# Mutational analysis of a nanobody designed against TsaE

The target was the tRNA threonylcarbamoyladenosine biosynthesis protein TsaE, from Bacteria candidate phyla: MIPDFTMKRKTKNARETKALAKQILKNHPKHKIWLLYGDLGAGKTTFVKGLGRALGLRESQIKSPTFTFVVEFEPLIHYDLYRLDALDDLTLELLNEHLATGKRVVIEWPEKIERHLTLPHLKIRFSHEGGDQRSIEIS

The starting binder was a 114-residue nanobody: QVQLVESGGGLVQAGGSLRLSCAASGSISNFLIMGWYRQAPGKQRELVAAIIRRRKIFYADSVKGRFTLSRDNAKNTVYLQMNSLKPEDTAVYYCNVLIGGQYWGQGTQVTVSS

Computed backbone of the complex, before any changes:
């Protein structure tokens, strides 16, 4: 039987969602690629704020790069592929360059690029649970 | 804030050459992508050539071997040398830079007559 590596967590609010990012970073130091799945408002960007803070960034620096596709910080490269209708060769080439740096790459809306990833990565799925509560599944 | 100004477009016969220039008025030293897109009437804008993270140069298959992207860091300018031009290369050519935001020039028309 193949072991189940899925971890499930519930968070009550944005503070707990941010704190979970720090815990996952601590527990998975070798996974540099984090894929964030979930609907609009499900907590993905809040989670990235927590990750960035754990990496020494100010939360105010971290916003979803929906229109630019990507923002590069010293410890963290943040993609948002929401507006990408199809993966183009330029986006894939830029991603490959970022992966080659060894920097941590976090990708919101990763569905179109996930089949092109050959490196180890975490999949993190966000769901609404009502109000500020979120369900977060890590695999 | 970055402003991009394209120049060098025009009318040329098939087989000819043109050199496009794109001058940036702001700091672009930390760009992620800088290059050229083109759009022919009734078609979607498409990538032509780009410098990725200051070193790697990507070319679309349709222009590989005919077009050369280069830059002059001292002048904050990228160039697109277009050789062996074909009527299919007729389009408005746009300079683009990705650096904390995406910036576009106004476009320069290239028309290749048969």
């Amino acid at each position: 039987m193949i072991p189940d590596f899925t971890m499930k967590r519930k968070t009550k609010n944005a503070r707990e969602t941010k704190a979970l990012a720090k815990q996952i970073l601590k527990n998975h130091p070798k996974h540099k690629i984090w894929l964030l799945y979930g609907d609009l408002g499900a907590g993905k960007t809040t989670f990235v704020k927590g990750l960035g803070r754990a990496l020494g960034l100010r939360e105010s620096q971290i916003k979803s790069p929906t229109f630019t596709f990507v923002v590069e910080f010293e410890p963290l490269i943040h993609y948002d592929l929401y507006r990408l209708d199809a993966l183009d060769d330029l986006t894939l080439e830029l991603l490959n360059e970022h992966l080659a740096t060894g920097k941590r790459v976090v990708i919101e809306w990763p569905e179109k690029i996930e089949r092109h990833l050959t490196l180890p990565h975490l999949k993190i799925r966000f769901s609404h649970e009502g109000g500020d509560q979120r369900s977060i599944e890590i695999s | 804030q970055v402003q991009l100004v394209e120049s060098g477009g025009g009318l040329v016969q098939a087989g000819g050459s043109l050199r496009l220039s794109c001058a940036a008025s702001g700091s672009i030293s930390n760009f992620l992508i800088m290059g050229w897109y083109r759009q022919a009437p009734g078609k979607q804008r498409e990538l032509v050539a780009a410098i990725i993270r200051r070193r790697k140069i990507f070319y679309a298959d349709s222009v590989k071997g005919r077009f050369t992207l280069s830059r002059d860091n001292a002048k904050n300018t990228v160039y697109l040398q277009m050789n062996s031009l074909k009527p299919e290369d007729t389009a408005v050519y746009y300079c683009n830079v990705l650096i904390g935001g995406q910036y576009w020039g106004q476009g320069t028309q290239v028309t290749v007559s048969s």

The target site comprised a helical region (Asp89, Leu90, Thr91, Glu93, Leu94, Glu97, His98, Thr101), strand residues Val70 and Glu72, and loop residues Phe67 to Phe69, Leu84 to Ala86, and Asp88. All structures and binding effects described here were computed, not measured.

Each variant was made from, and compared with, the current lead, initially the starting nanobody. Mutated positions always belong to the binder and their contact partners to the target. Numbering is sequential along each chain and follows no antibody scheme.

## p.Phe58Ile

Phe58, in CDR2, had no assignable contacts because the starting nanobody could not be placed reliably on the target. Isoleucine left predicted binding essentially unchanged and the placement uncertain, and was not retained.

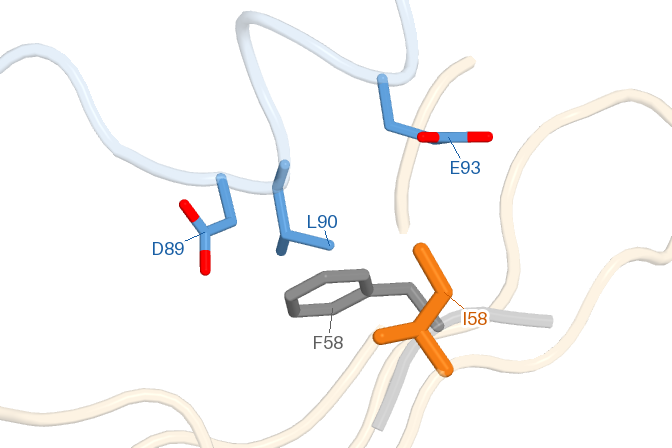
The p.Phe58Ile mutation near target Asp89, Leu90 and Glu93, with the old side chain gray, the new one orange and target residues blue. Only one of the repeated predictions is pictured each time, with dashes for its possible hydrogen bonds; the text goes by what most predictions agree on, which may be fewer bonds.

## p.Ile33Asp + p.Arg53Phe + p.Leu98Thr

This variant altered CDR1, CDR2 and CDR3, all still without known partners. The predicted effect was negative. No dependable binding mode emerged to explain the loss, and the starting sequence remained the current lead.

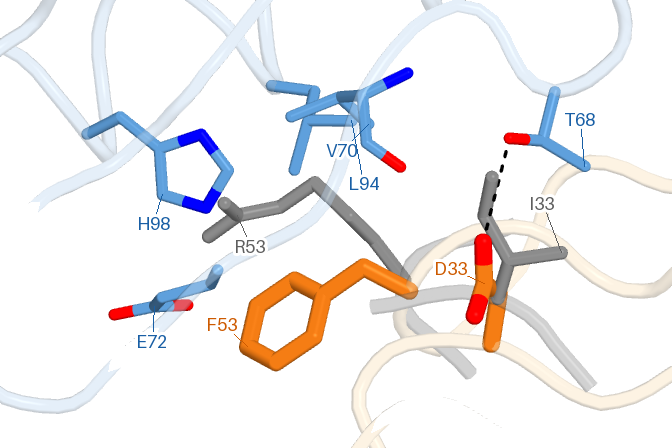
The p.Arg53Phe and p.Ile33Asp mutations near target Val70, Glu72, Leu94 and His98, with the old binder superposed on the new pose.

## p.Leu98Gln

Leu98 in CDR3, its contacts likewise undefined, became a polar glutamine. By the model, this variant was less likely to bind, and it was discarded. Its placement was uncertain, so a preference for hydrophobicity here could only be conjectured.

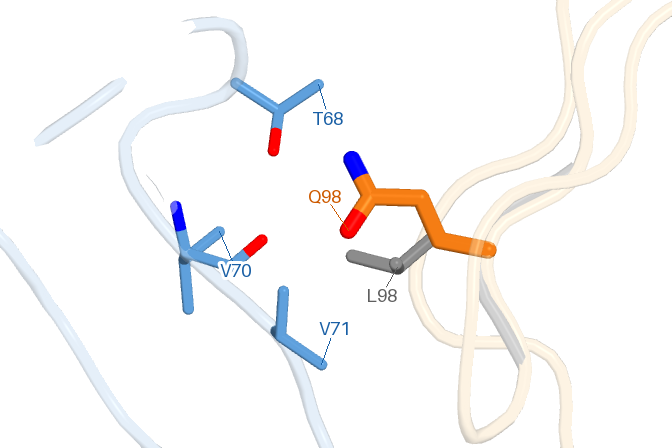
The p.Leu98Gln mutation near target Thr68, Val70 and Val71, with the old binder superposed on the new pose.

## p.Ile33Ala

Ile33 in CDR1, with no established partner, was trimmed to alanine. The predicted effect was positive, and the variant became the current lead. The nanobody now adopted a defined position, with Ala33 against target Leu90. A methyl group probably accommodated that leucine more easily than a bulky, branched side chain.

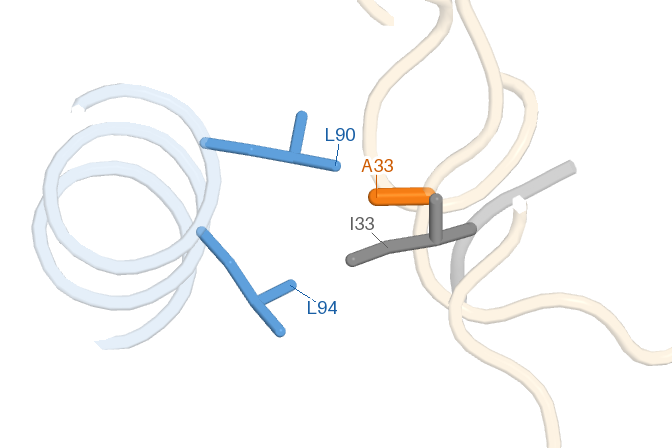
The p.Ile33Ala mutation beside target Leu90 and Leu94.

## p.Arg55Lys + p.Phe58Ile + p.Gly100Ile

In CDR2, Arg55 grazed target Glu97 and Phe58 rested on Glu93; in CDR3, Gly100 lightly touched Thr68. Replacing all three made the nanobody less likely to bind in the model. Its placement became uncertain again, leaving no contacts to identify the cause, and the set was dropped.

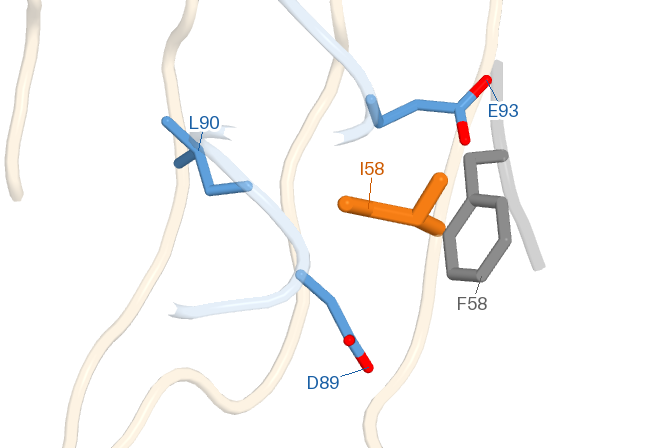
The p.Phe58Ile mutation near target Asp89, Leu90 and Glu93.

## p.Leu32Ala

Leu32 in CDR1 lay against target Glu72 and Leu94. Shortening it made no appreciable predicted difference, and the current lead stood. Ala32 kept only the Leu94 contact. Binder Tyr37 shifted its hydrogen bond from Asp88 to the Leu90 backbone, and Lys56 moved its salt bridge from Glu93 to Glu97, exchanges that may have balanced out.

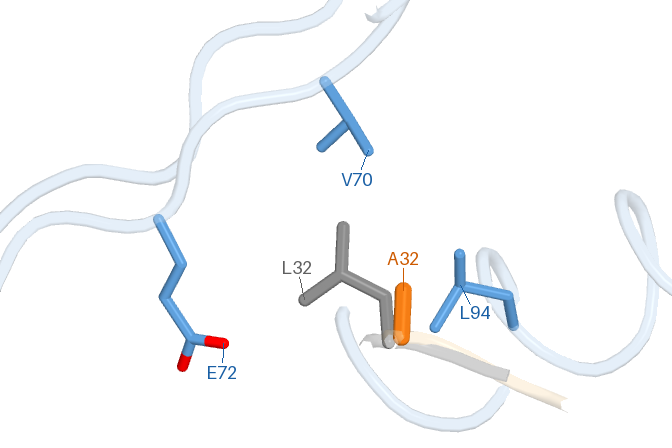
The p.Leu32Ala mutation beside target Val70, Glu72 and Leu94.

## p.Phe58Arg + p.Gly100Asn + p.Gln102Arg

Phe58 contacted target Glu93, while CDR3 residues Gly100 and Gln102 only brushed Thr68 and Asp88, respectively. The combined predicted effect was negative, and the variant was rejected. It could not be positioned reliably. Like the previous variant to lose its placement, it replaced Gly100, suggesting a need for glycine's small size or flexibility, although neither isolated that mutation.

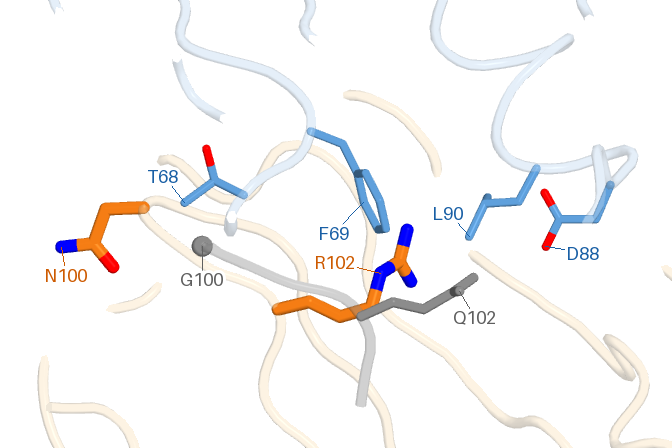
The p.Gln102Arg and p.Gly100Asn mutations near target Thr68, Phe69, Asp88 and Leu90.

## p.Arg53Leu

Arg53 in CDR2 formed a salt bridge with target Glu72 and lay along Leu94, Glu97 and His98, but also approached the like-charged Lys103. With leucine here, the model judged binding more likely, and this became the current lead.

Leu53 preserved the contacts with Leu94, Glu97 and His98. Nonpolar packing without repulsion from Lys103 apparently outweighed the lost salt bridge, as well as the loss of binder Leu32's contact with Glu72, Tyr37's with Asp88 and Lys56's with Glu93.

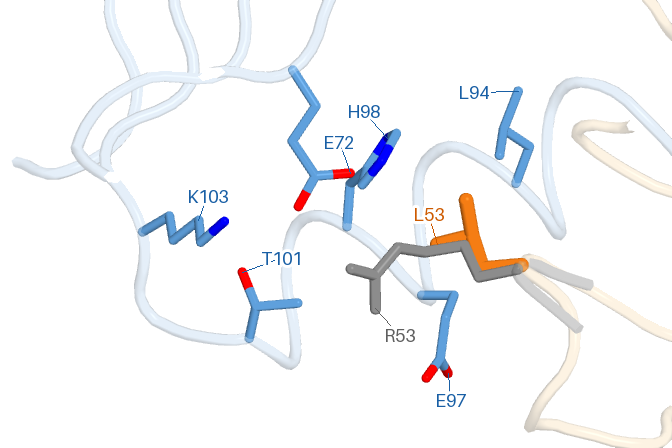
The p.Arg53Leu mutation among target Glu72, Leu94, Glu97, His98 and Lys103.

## p.Ala33Ile + p.Leu53Ile + p.Phe58Ile

Ala33 touched target Leu90, Leu53 covered Leu94, Glu97 and His98, and Phe58 met Glu93. Converting all three to isoleucine had a negative predicted effect and was not pursued. Those contacts survived and Ile33 also reached Leu94, but the nanobody shifted, separating its Leu32 from Val70 and Leu47 from Asp89. Restored bulk at position 33 was a plausible, unisolated cause.

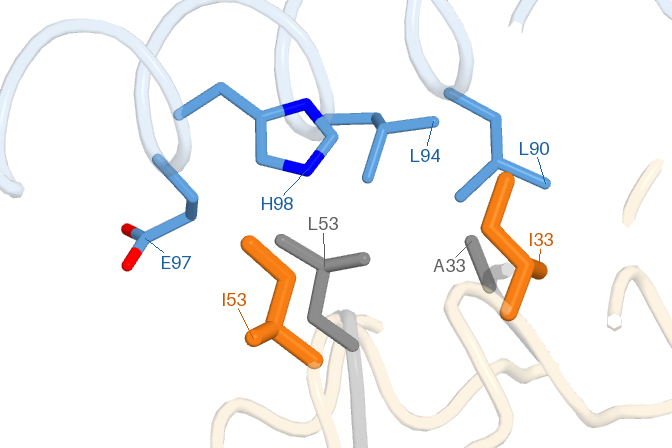
The p.Leu53Ile and p.Ala33Ile mutations beside target Leu90, Leu94, Glu97 and His98.

## p.Asn96Gln

Asn96 in CDR3 made only marginal contact with target Leu90. Lengthening it by a methylene had a positive predicted effect, giving a new current lead. Gln96 settled against Leu90 and hydrogen-bonded to Asp88, so greater reach probably helped. Binder Leu98 also gained contact with Leu94 and Gln102 a hydrogen bond to Thr91, while Phe58 left Glu93.

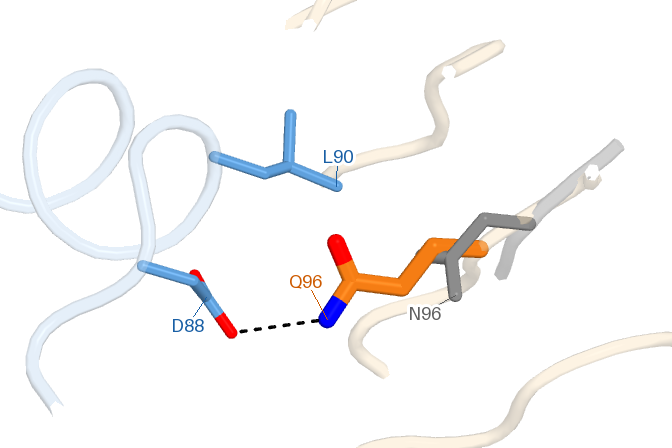
The p.Asn96Gln mutation beside target Asp88 and Leu90.

## p.Met34Ile

Met34 in CDR1 scarcely touched target Leu90. Isoleucine was neutral in the prediction and was not adopted. It remained equally peripheral, suggesting that this side chain contributed little to the interface.

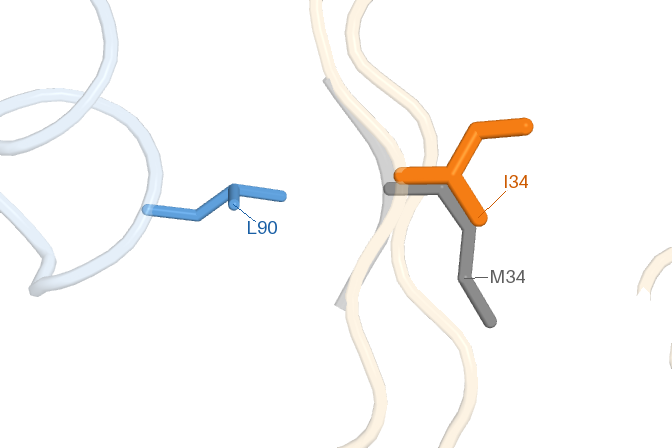
The p.Met34Ile mutation near target Leu90.

## p.Gly35Val

Gly35 in CDR1 also just skirted target Leu90. The valine variant was less likely to bind, by the model, and was set aside. Val35 pressed against Leu90, but binder Ala33 lost that residue, Tyr37 lost its hydrogen bond to the Leu90 backbone, and Leu32 left Leu94. The added bulk seemingly filled space that the target's leucine needed.

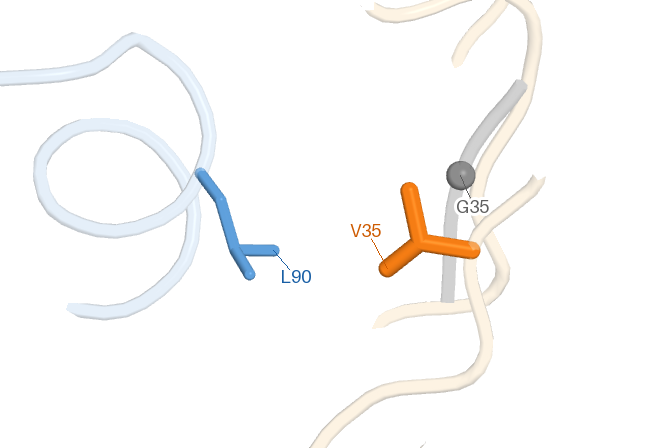
The p.Gly35Val mutation beside target Leu90.

## p.Ile52Val

Ile52 in CDR2 lay across target Glu93, Leu94 and Glu97. Predicted binding held steady with valine, so isoleucine stayed. Val52 reached the same helical residues, implying that the extra carbon was dispensable.

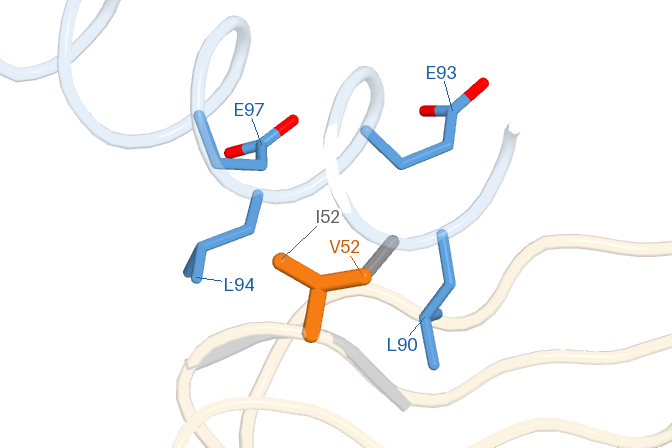
The p.Ile52Val mutation beside target Leu90, Glu93, Leu94 and Glu97.

## p.Ala33Gly + p.Leu53Val + p.Arg55Lys

Ala33 contacted target Leu90, Leu53 spanned Leu94, Glu97 and His98, and Arg55 now formed a salt bridge with Glu97. Shortening all three lowered the modelled likelihood of binding, and the current lead was kept. Gly33 hardly reached Leu90, Val53 retained only Leu94, and Lys55 had no stable partner. Any of these losses could have contributed.

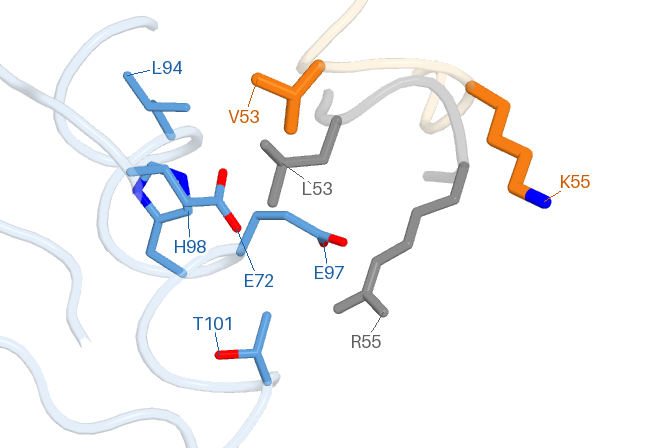
The p.Leu53Val and p.Arg55Lys mutations near target Glu72, Leu94, Glu97 and His98.

## p.Leu98Ile

Leu98 sat among target Phe69, Leu90 and Leu94. Its isomer was about as likely to bind in the model and did not displace the current lead. Ile98 kept these partners and added Thr91, while binder Lys56 regained its salt bridge with Glu93. This hydrophobic patch appeared to accept either shape.

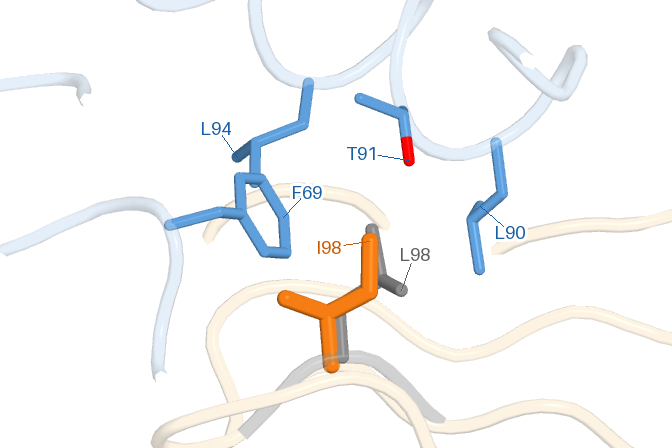
The p.Leu98Ile mutation among target Phe69, Leu90, Thr91 and Leu94.

## p.Leu32Phe + p.Ala33Ser + p.Ile52Arg

Leu32 met target Glu72 and Leu94, Ala33 met Leu90, and Ile52 lay along Glu93, Leu94 and Glu97. The predicted effect was strongly negative, and the variant was abandoned.

The nanobody shifted, leaving Phe32 on Val70 and Ser33 almost clear of Leu90. Arg52 touched Leu90 and formed a salt bridge with Glu93, but binder Leu53 lost Leu94, Glu97 and His98. New charge pairing apparently could not replace the packing around Leu94, though no single mutation could be blamed.

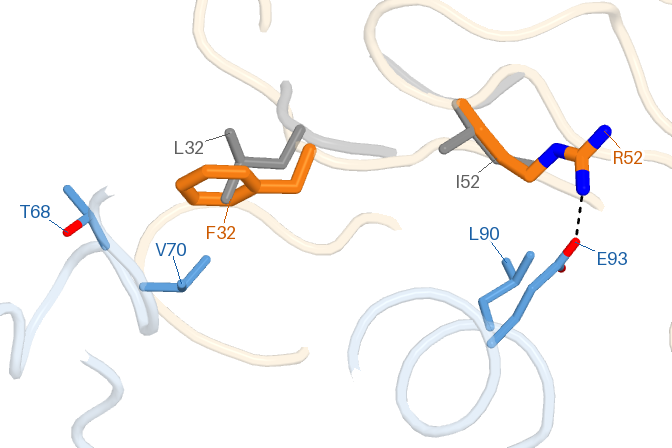
The p.Ile52Arg and p.Leu32Phe mutations near target Thr68, Val70, Leu90 and Glu93, with the old binder superposed on the new pose.

## p.Gln96Phe

Gln96 hydrogen-bonded to target Asp88 and rested against Leu90. Phenylalanine produced no clear predicted change, so glutamine remained. Phe96 kept the Leu90 contact without the hydrogen bond. Binder Ala33, Tyr37 and Leu98 lost interactions with Leu90, while Lys56 and Phe58 engaged Glu93. Reaching Leu90 may therefore have mattered more at this position than bonding to Asp88.

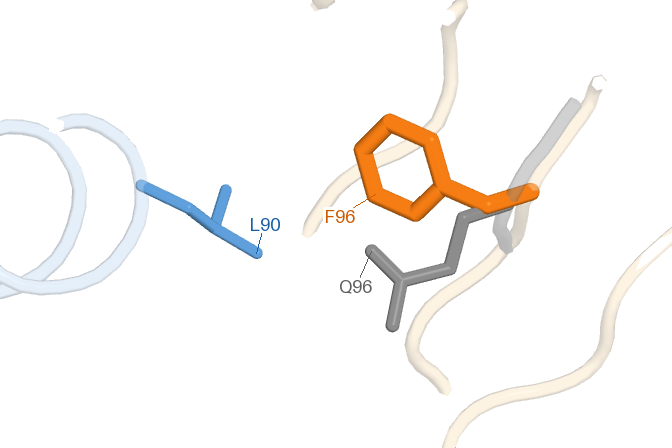
The p.Gln96Phe mutation beside target Leu90, with the old binder superposed on the new pose.

## p.Phe58Arg + p.Leu98Ile + p.Gln102Arg

Phe58 had no persistent partner, Leu98 contacted target Phe69, Leu90 and Leu94, and Gln102 touched Phe69 and hydrogen-bonded to Thr91. By the model, this variant was more likely to bind, and all three mutations were retained.

Arg58 formed a salt bridge with Glu93, and Ile98 added Thr91. Arg102 lay against Phe69 and Leu84, hydrogen-bonded to the Ala86 backbone and paired with Asp88. Binder Gly100 gained a main-chain hydrogen bond with Phe69, and Tyr37 one to the Asp89 backbone.

Since p.Leu98Ile alone had been neutral, arginines complementing the acidic surface were the likelier source of the gain, although neither was tested singly. Their earlier unfavorable showing could have reflected the accompanying p.Gly100Asn or the different background.

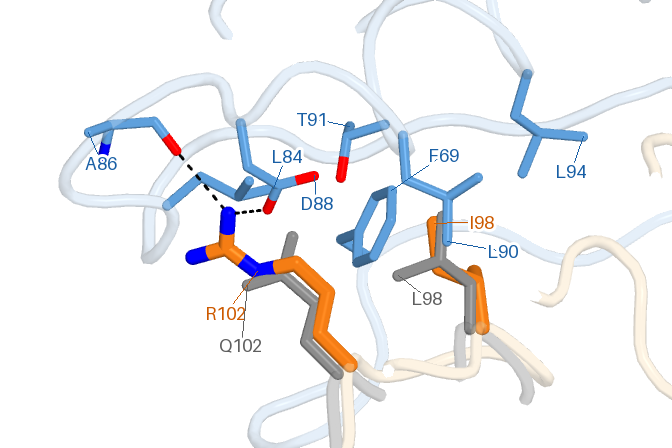
The p.Leu98Ile and p.Gln102Arg mutations among target Phe69, Leu84, Ala86, Asp88, Leu90, Thr91 and Leu94.

## The final design and the target's preferences

The best design overall carried p.Ile33Ala + p.Arg53Leu + p.Phe58Arg + p.Asn96Gln + p.Leu98Ile + p.Gln102Arg: QVQLVESGGGLVQAGGSLRLSCAASGSISNFLAMGWYRQAPGKQRELVAAIILRRKIRYADSVKGRFTLSRDNAKNTVYLQMNSLKPEDTAVYYCQVIIGGRYWGQGTQVTVSS

It had a confidently modelled interface and was predicted to be far more likely to bind than the starting nanobody.

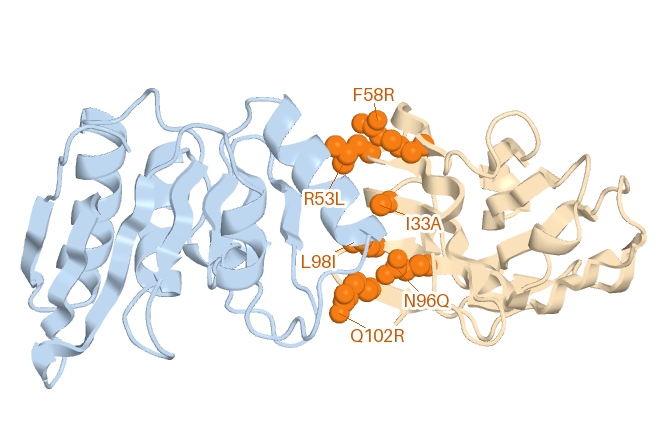
The final complex, with the target pale blue, the binder pale orange and side chains differing from the start shown as orange spheres.

The predictions favored a close, largely nonpolar fit around target Leu90 and Leu94. Near Leu90, this meant small binder residues at 33 and 35 (alanine and glycine), a longer side chain at 96 (glutamine or phenylalanine), and leucine or isoleucine at 98, supported by framework Tyr37 and Leu47. Over Leu94, they favored leucine at 53 and accepted isoleucine or valine at 52, while positions 32 and 34 tolerated the single substitutions tried.

Around this core, the preferred design matched target acids with basic residues: Arg55 and Lys56 at Glu97, Arg58 at Glu93 and Arg102 at Asp88. Binder Gly100 bonded to the backbone of Phe69 and Val70, and Tyr103 covered Phe67.

The predictions disfavored branched bulk at 33 or 35, glutamine at 98, and a positive charge at 53 near target Lys103. On evidence from combined mutations only, they also argued against replacing Gly100, shortening the side chains at 53 and 55, or gaining a salt bridge through position 52 at the expense of hydrophobic packing.